# Side-chain swaps in an antibody Fv against ACR

The target is ACR, a protein from Euryarchaeota, possibly just one domain of it. Its site spans a helical stretch and several loops.

Target sequence: MSSHDLSKMFDKLTYQRNFFELSRGLMFRKDITGSNEAYIFVLNRERKAAITMLFVFFSIDVIWLDSKFEVIDSKENVKSFSFHTGHKGKAKYFIEMPLGAIKKHKIKIGDKIIFPV

Starting Fv: VH: QVQLVQSGAEVKKPGSSVKVSCKASGGTYIHSADSWVRQAPGQGLEYLGYIFNYFGETNYNEKFKGRVTITADKSTSTAYMELSSLRSEDTAVYYCARTLLREDGKNGGLEVWGQGTMVTVSS VL: DVVMTQSPLSLPVTLGQPASISCRSSQSLSNSYGDAFLNWFQQRPGQSPRRLIYKASNRDSGVPDRFSGSGSGTDFTLKISRVEAEDVGVYYCMQMMYPPMTFGQGTKLEIK

Structure prediction before any mutation:
């Protein structure tokens, strides 16, 4: 098990907490790879968390975390106009990151993710 | 195989409103967006806006100055477009068109179209 | 708004001959992953639009292989290798990347 500090991995962290932020996600945003930024989605309780890429014009990597900040599932190369609903477990958070971040930082299931709450 | 069936033709007076429905034959599919497009007689296609069925999020073409409202009813698998303060230049065929998301992302939008609804605005 | 400009607006073609329709956007529609967010539609007389091509070059199921799309950035082309009678209609390009989504003016294909 390894620990990964998002503040050391990315130049900008953006939090999405309220309903409108969660529903818009990355729609019509510029490619986050160029800005080396990650989006932290904070759910109000542990639940299944769908990823939808409607009107997102770049690819991303995604990790899902439980309330203990442990990685419970991950998906690499989530493409424009796709959706993903079948992640394992129940998530309290999910992190949308630049394409390739999972491999670059060697993020694995069970690893601990550190970020300001 | 999704089919979109729209409500019938309407004749309206200026200043009134019209609400066009678009029912999907395949039931509710939340990984989709329903767009509305119109075509005045003899003219090209004009985008009005969309609703994303997963969250109910909408986006409208500002040209219509807030006259367009797009909604969906999941219990009936029906999307609606309402255009208010009608003018003669709003006479057009109104289409709904659906974007279906796929897990592999092999789509680019508006792959299924309704048959169109003629709205005539005349005094 | 992103302006989509089609050329030509009127395209008379002899049966069995090729046809080519140009579409130009005022902003790039390409990403760095090889996708361009440009669709092509056909509208036969009296019918709803039908999508032929998505993401610039991907032909929809059931669309004859005589239709092909190409291009990236701001310049896109729809080609019909051998025009048939049923190809009569108006062809539209549409960008999906910048709201409001916008269409080209349409190209009316006719048999001469």
């Amino acid at each position: 098990m390894s620990s990964h500090d998002l503040s050391k991995m990315f130049d900008k962290l953006t939090y999405q907490r309220n309903f409108f932020e969660l529903s818009r996600g990355l729609m019509f945003r510029k490619d986050i790879t160029g800005s080396n930024e990650a989006y932290i989605f904070v759910l109000n309780r542990e639940r299944k968390a769908a990823i939808t890429m409607l009107f997102v014009f770049f690819s991303i990597d995604v990790i899902w975390l439980d309330s203990k900040f442990e990685v419970i599932d991950s998906k690499e190369n989530v493409k424009s106009f796709s959706f993903h609903t079948g992640h394992k477990g129940k998530a309290k958070y999910f992190i949308e990151m630049p394409l390739g971040a999972i491999k670059k930082h060697k993020i694995k299931i069970g690893d601990k993710i550190i970020f300001p709450v | 195989q999704v089919q979109l069936v729209q409500s019938g033709a309407e004749v309206k007076k200026p200043g009134s409103s019209v609400k066009v429905s678009c029912k999907a034959s395949g039931g509710t599919y939340i990984h989709s967006a329903d767009s509305w497009v119109r075509q005045a007689p003899g003219q090209g296609l004009e985008y009005l806006g969309y609703i994303f069925n997963y969250f109910g999020e909408t986006n409208y073409n500002e040209k219509f100055k807030g006259r367009v409202t797009i909604t969906a009813d999941k219990s009936t698998s029906t999307a609606y477009m309402e255009l208010s303060s009608l003018r003669s230049e709003d006479t057009a065929v109104y289409y709904c068109a659906r974007t279906l998301l796929r897990e592999d992302g092999k789509n680019g939008g508006l792959e299924v179209w309704g048959q169109g609804t003629m709205v005539t605005v005349s005094s | 708004d992103v302006v989509m400009t089609q050329s030509p607006l009127s395209l008379p073609v002899t049966l069995g001959q090729p046809a080519s329709i140009s579409c130009r956007s005022s902003q790039s529609l390409s990403n760095s992953y090889g996708d361009a967010f440009l669709n092509w539609f056909q509208q036969r007389p009296g019918q709803s639009p039908r999508r032929l091509i998505y993401k610039a070059s991907n032909r929809d199921s059931g669309v004859p292989d005589r239709f092909s799309g190409s291009g990236s950035g701001t310049d896109f082309t729809l080609k019909i290798s051998r025009v048939e009678a049923e190809d009569v209609g108006v062809y539209y390009c549409m960008q999906m990347m910048y709201p409001p989504m916008t269409f080209g003016q349409g190209t009316k294909l006719e048999i001469k």

Every structure and binding outcome here is computed rather than measured. Numbering runs sequentially along each chain, and each mutant is built on and compared with the working design, the best so far.

1. Heavy H31V+S32Y. H31 rests against target F83, while S32 has no steady partner. The mutant is predicted to perform better than the start and becomes the working design. V31 keeps target F83 and adds T52, whereas Y32 still makes no lasting contact. A compact hydrophobe may suit this patch, though either swap could be responsible.

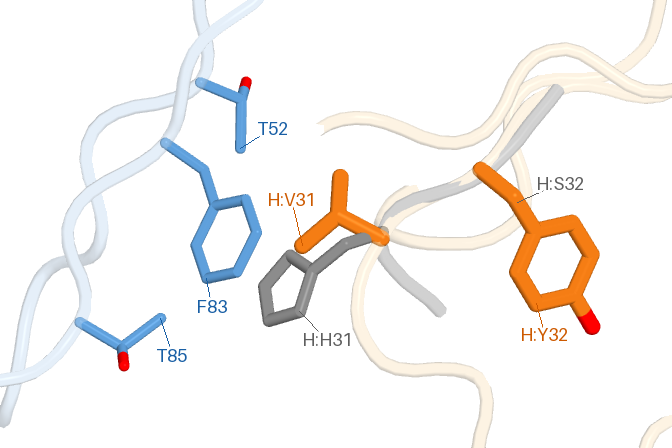
Heavy H31V+S32Y near target T52 and F83, with old side chains gray, new ones orange and target residues blue. The close-ups each come from a single predicted structure, whose polar contacts are dashed; the text follows the consensus of the predictions, so the two can differ.

2. Heavy E57Y + light Y33E. E57 grazes target S23, R24 and M27; Y33 hydrogen-bonds to target D31 and the S59 backbone, and lies against F58 and L99. With this pair included, the Fv is expected to outbind the working design, so both carry forward. Y57 covers target F20, S23, R24 and M27. That broad aromatic contact may outweigh placing E33 near like-charged target D31, and E33 also adds a hydrogen bond to target S59.

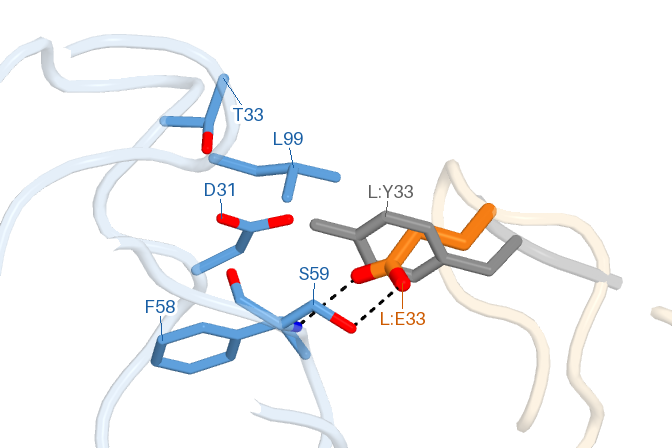
Light Y33E beside target D31, F58, S59 and L99.

3. Heavy N107F+G109N. Both original CDR-H3 residues skim target F81. The predicted effect is much weaker binding. No reliable pose emerges, so contacts cannot explain the loss.

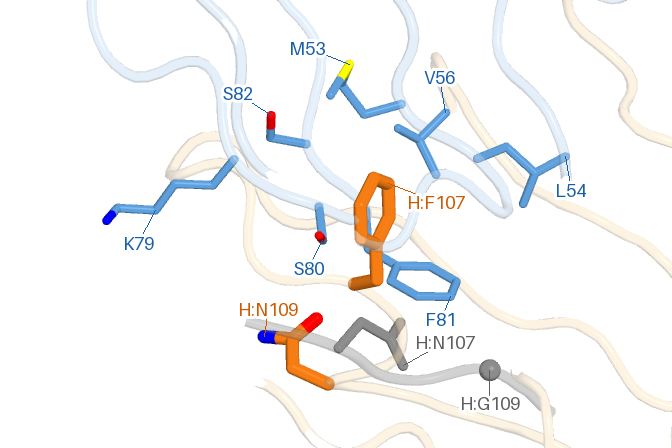
Heavy N107F+G109N laid onto the earlier design's pose, near target L54, S80 and F81.

4. Heavy L101Y + light M97W. L101, in CDR-H3, nestles among target L54, F81, S82 and F83; M97 meets target F57. Modelled binding goes down sharply. Both new rings hydrogen-bond to target backbone, but Y101 gives up target L54 and F81. Those bonds may be poor compensation for lost hydrophobic packing.

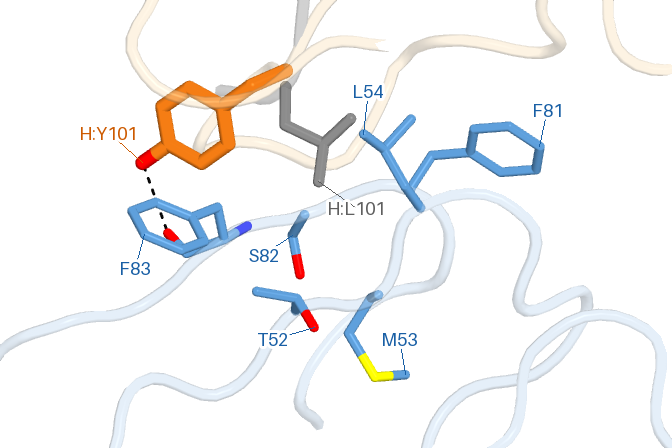
Heavy L101Y among target L54, F81, S82 and F83.

5. Heavy Y57I+L101F. Y57 lies along the target helix, and L101 sits by target L54 and F81 through F83. The prediction marks this pair as strongly affinity-reducing. I57 reaches only target S23, while F101 keeps most of leucine's partners. Lost helix coverage is a plausible cause, though the bulkier F101 may contribute.

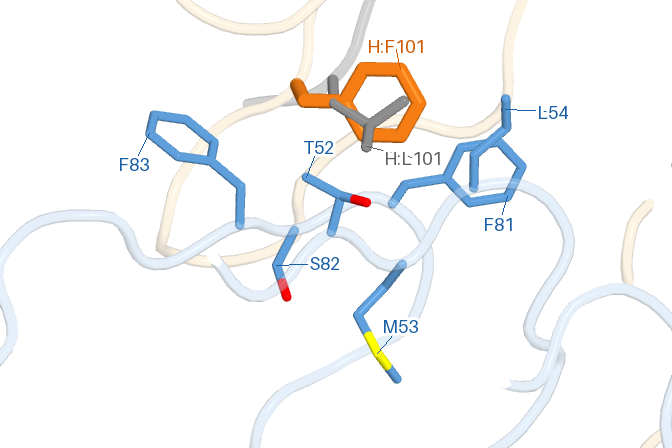
Heavy L101F beside target L54, F81 and F83.

6. Heavy E103A+G105L. E103 leans on target F83, and G105 brushes target S80 through S82. Against ACR, this mutant is predicted to perform far worse than the working design. A103 loses its contact. L105 reaches target K79 and S82, but heavy L101 lets go of target F81 and S82, suggesting that CDR-H3 settles less favorably.

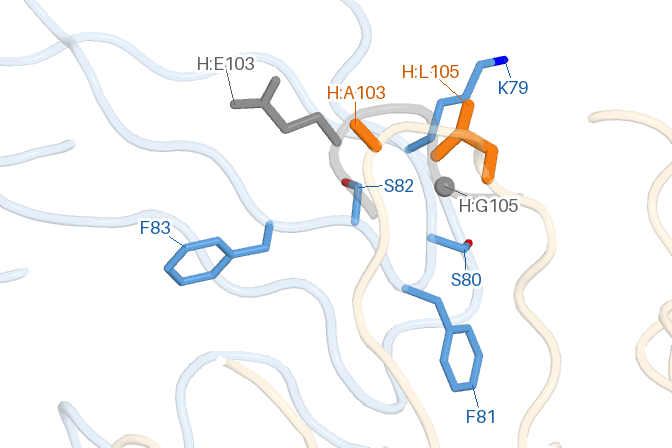
Heavy E103A+G105L along target K79 through F83.

7. Heavy E103M + light F37Y. E103 contacts target F83; F37 sits against target F57, S80 and F81. With these swaps, the Fv is expected to fall far short of the working design. Y37 hydrogen-bonds to target S80, but M103 finds no steady partner. Either that loss or the cost of burying a hydroxyl could be to blame.

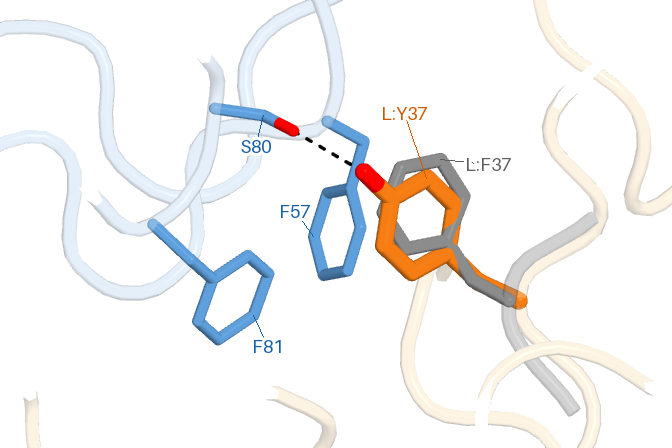
Light F37Y beside target F57, S80 and F81.

8. Heavy V31L+L101I. V31 touches target T52 and F83, next to L101 on the target's L54, F81 and F83 patch. The computed effect is much weaker binding. L31 loses target T52, while I101 picks it up and keeps leucine's partners. Side-chain branching may matter, but the contacts do not explain so large a drop.

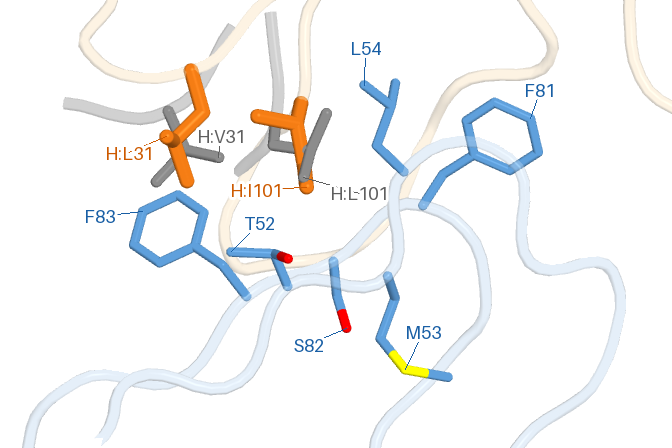
Heavy V31L+L101I near target T52, L54, F81 and F83.

9. Heavy Y50I+E103L. Y50, in CDR-H2, spans target M27, F28 and F55, and E103 meets target F83. Predicted binding goes down. L103 preserves its contact, but I50 holds only target F55. Isoleucine probably lacks the ring's reach across this hydrophobic surface, although removing glutamate's charge may also count.

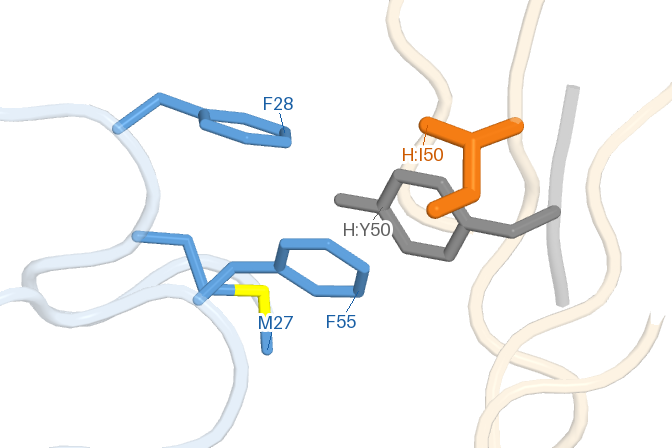
Heavy Y50I beside target M27, F28 and F55.

10. Heavy L101F + light K55R. L101 contacts target L54 and F81 through F83, while K55 just reaches target S80. The pair is modelled as strongly affinity-reducing. R55 stays marginal, F101 loses target S82, and heavy T99 loses target L54. Both losses also occur in mutant 5, hinting that the ring disturbs the local fit.

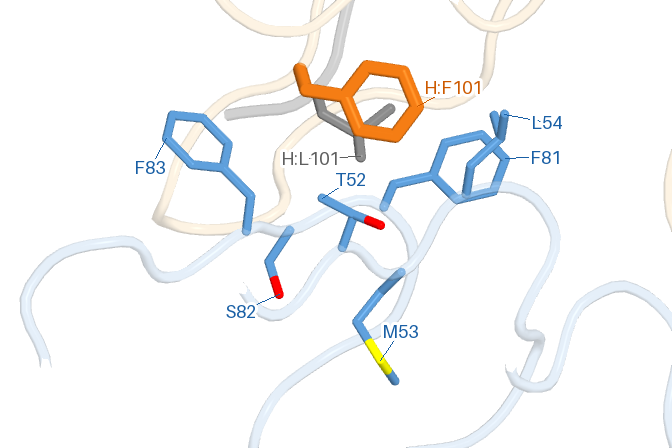
Heavy L101F among target L54, F81, S82 and F83.

11. Heavy F55N + light E33L. Heavy F55 rests on target S23; E33 hydrogen-bonds to target S59 and touches F58 and L99, close to D31. This mutant is predicted to perform better and becomes the working design. N55 adds a hydrogen bond to the target S23 backbone, while L33 keeps only target L99. The new bond, relief of charge repulsion, or both could explain the gain.

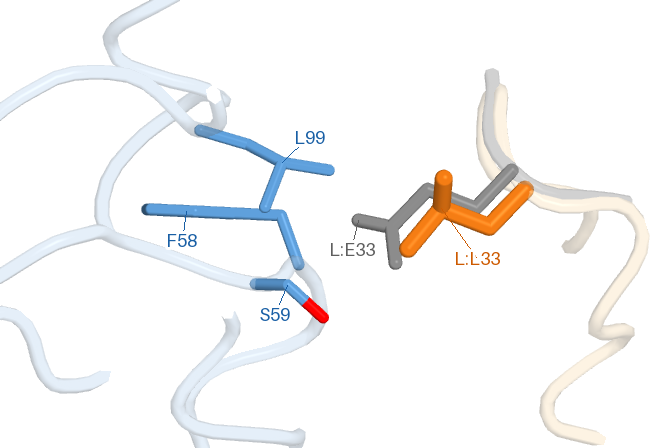
Light E33L beside target F58, S59 and L99.

12. Heavy Y57A + light S32Q. Y57 covers target F20, S23, R24 and M27, and light S32 grazes target D31. With this pair in place, the Fv is expected to underperform the working design. Q32 remains peripheral and A57 has no steady contact, so the missing ring is the likelier cause, consistent with mutant 5.

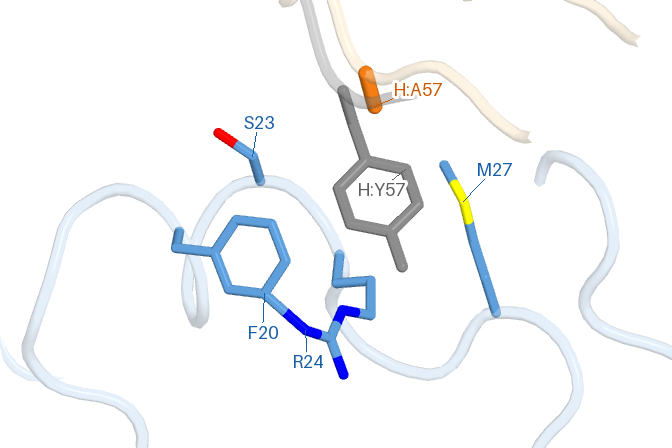
Heavy Y57A facing target F20, S23, R24 and M27.

13. Heavy A33K+E103R. A33, in CDR-H1, tucks against target L54, and E103 against target F83. The modelled effect is far weaker binding. The complex cannot be placed with confidence, so a poor fit of long, positive side chains beside hydrophobic residues is only a guess.

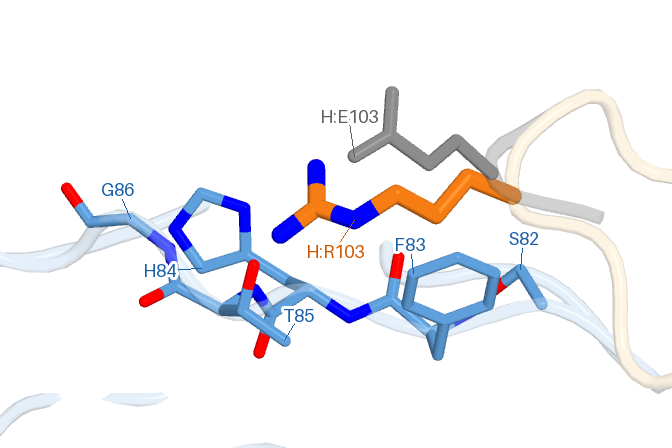
Heavy E103R laid onto the earlier design's pose, near target F83, H84 and T85.

14. Heavy F52D+N55F. F52 bridges target M27, T52 and L54, while N55 hydrogen-bonds to the target S23 backbone. Computed binding goes down. D52 retains only target L54, and heavy F55 gains target T52 but forfeits the bond. A short carboxylate probably suits this greasy surface poorly, though the two effects cannot be separated.

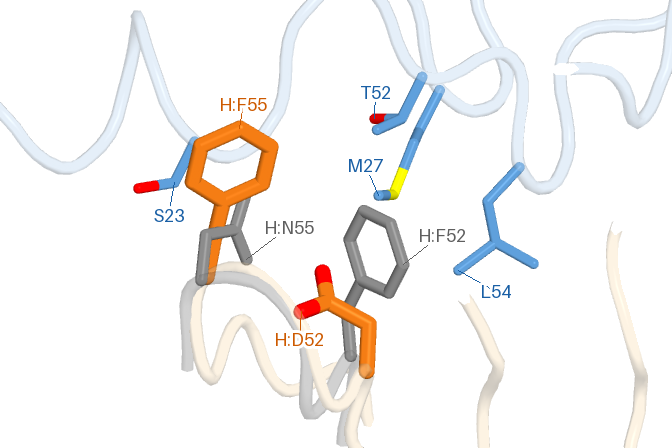
Heavy F52D+N55F near target S23, M27, T52 and L54.

15. Light L33Y+M96L. L33 touches target L99, and M96, in CDR-L3, meets target F57 and F81. The prediction is roughly affinity-neutral, and the working design stands. Y33 regains target F58 and the S59 backbone bond, while L96 loses target F81. The changes may cancel, or neither may matter much.

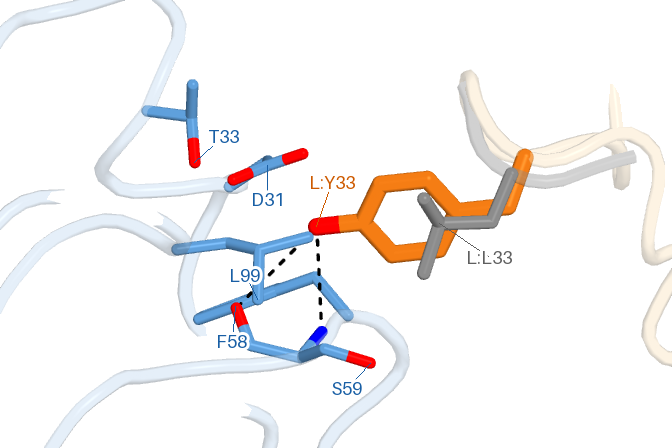
Light L33Y beside target D31, F58, S59 and L99.

The best design is mutant 11, which carries heavy H31V+S32Y+F55N+E57Y and light Y33L and is predicted to bind far better than the start.

Final Fv: VH: QVQLVQSGAEVKKPGSSVKVSCKASGGTYIVYADSWVRQAPGQGLEYLGYIFNYNGYTNYNEKFKGRVTITADKSTSTAYMELSSLRSEDTAVYYCARTLLREDGKNGGLEVWGQGTMVTVSS VL: DVVMTQSPLSLPVTLGQPASISCRSSQSLSNSLGDAFLNWFQQRPGQSPRRLIYKASNRDSGVPDRFSGSGSGTDFTLKISRVEAEDVGVYYCMQMMYPPMTFGQGTKLEIK

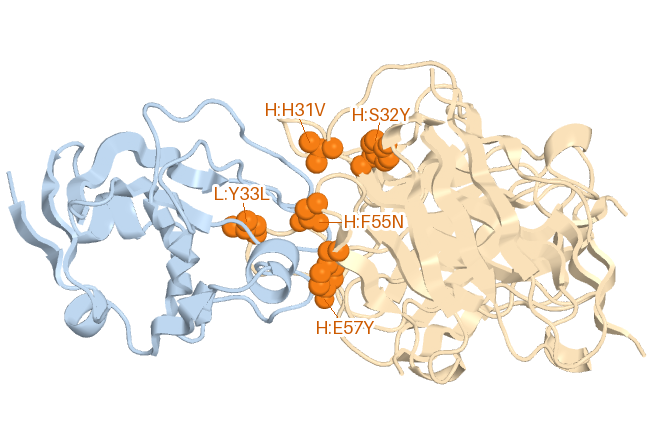
The final complex, with ACR pale blue, the Fv pale orange and side chains that differ from the start as orange spheres.

For this target, the predictions favor aromatic coverage from CDR-H2: heavy Y57 along the target helix, and heavy Y50 and F52 over target M27, F28, L54 and F55. They favor leucine at heavy 101 against target L54, F81 and F83, supported by compact heavy V31 and A33, and they are compatible with a hydrogen-bonding asparagine at heavy 55. Light F37, M96 and M97 supply hydrophobic packing around target F57. Light 33 seems more tolerant, although a neutral residue avoids like charge beside target D31.

The predictions argue against shrinking the rings at heavy 50, 52 and 57, or putting charge at heavy 33 or 52. Every mutant that replaces heavy L101, E103, G105 or G109 also fares worse, and new hydrogen bonds do not reliably offset lost packing. Because all swaps come in pairs, each single-position preference remains an inference.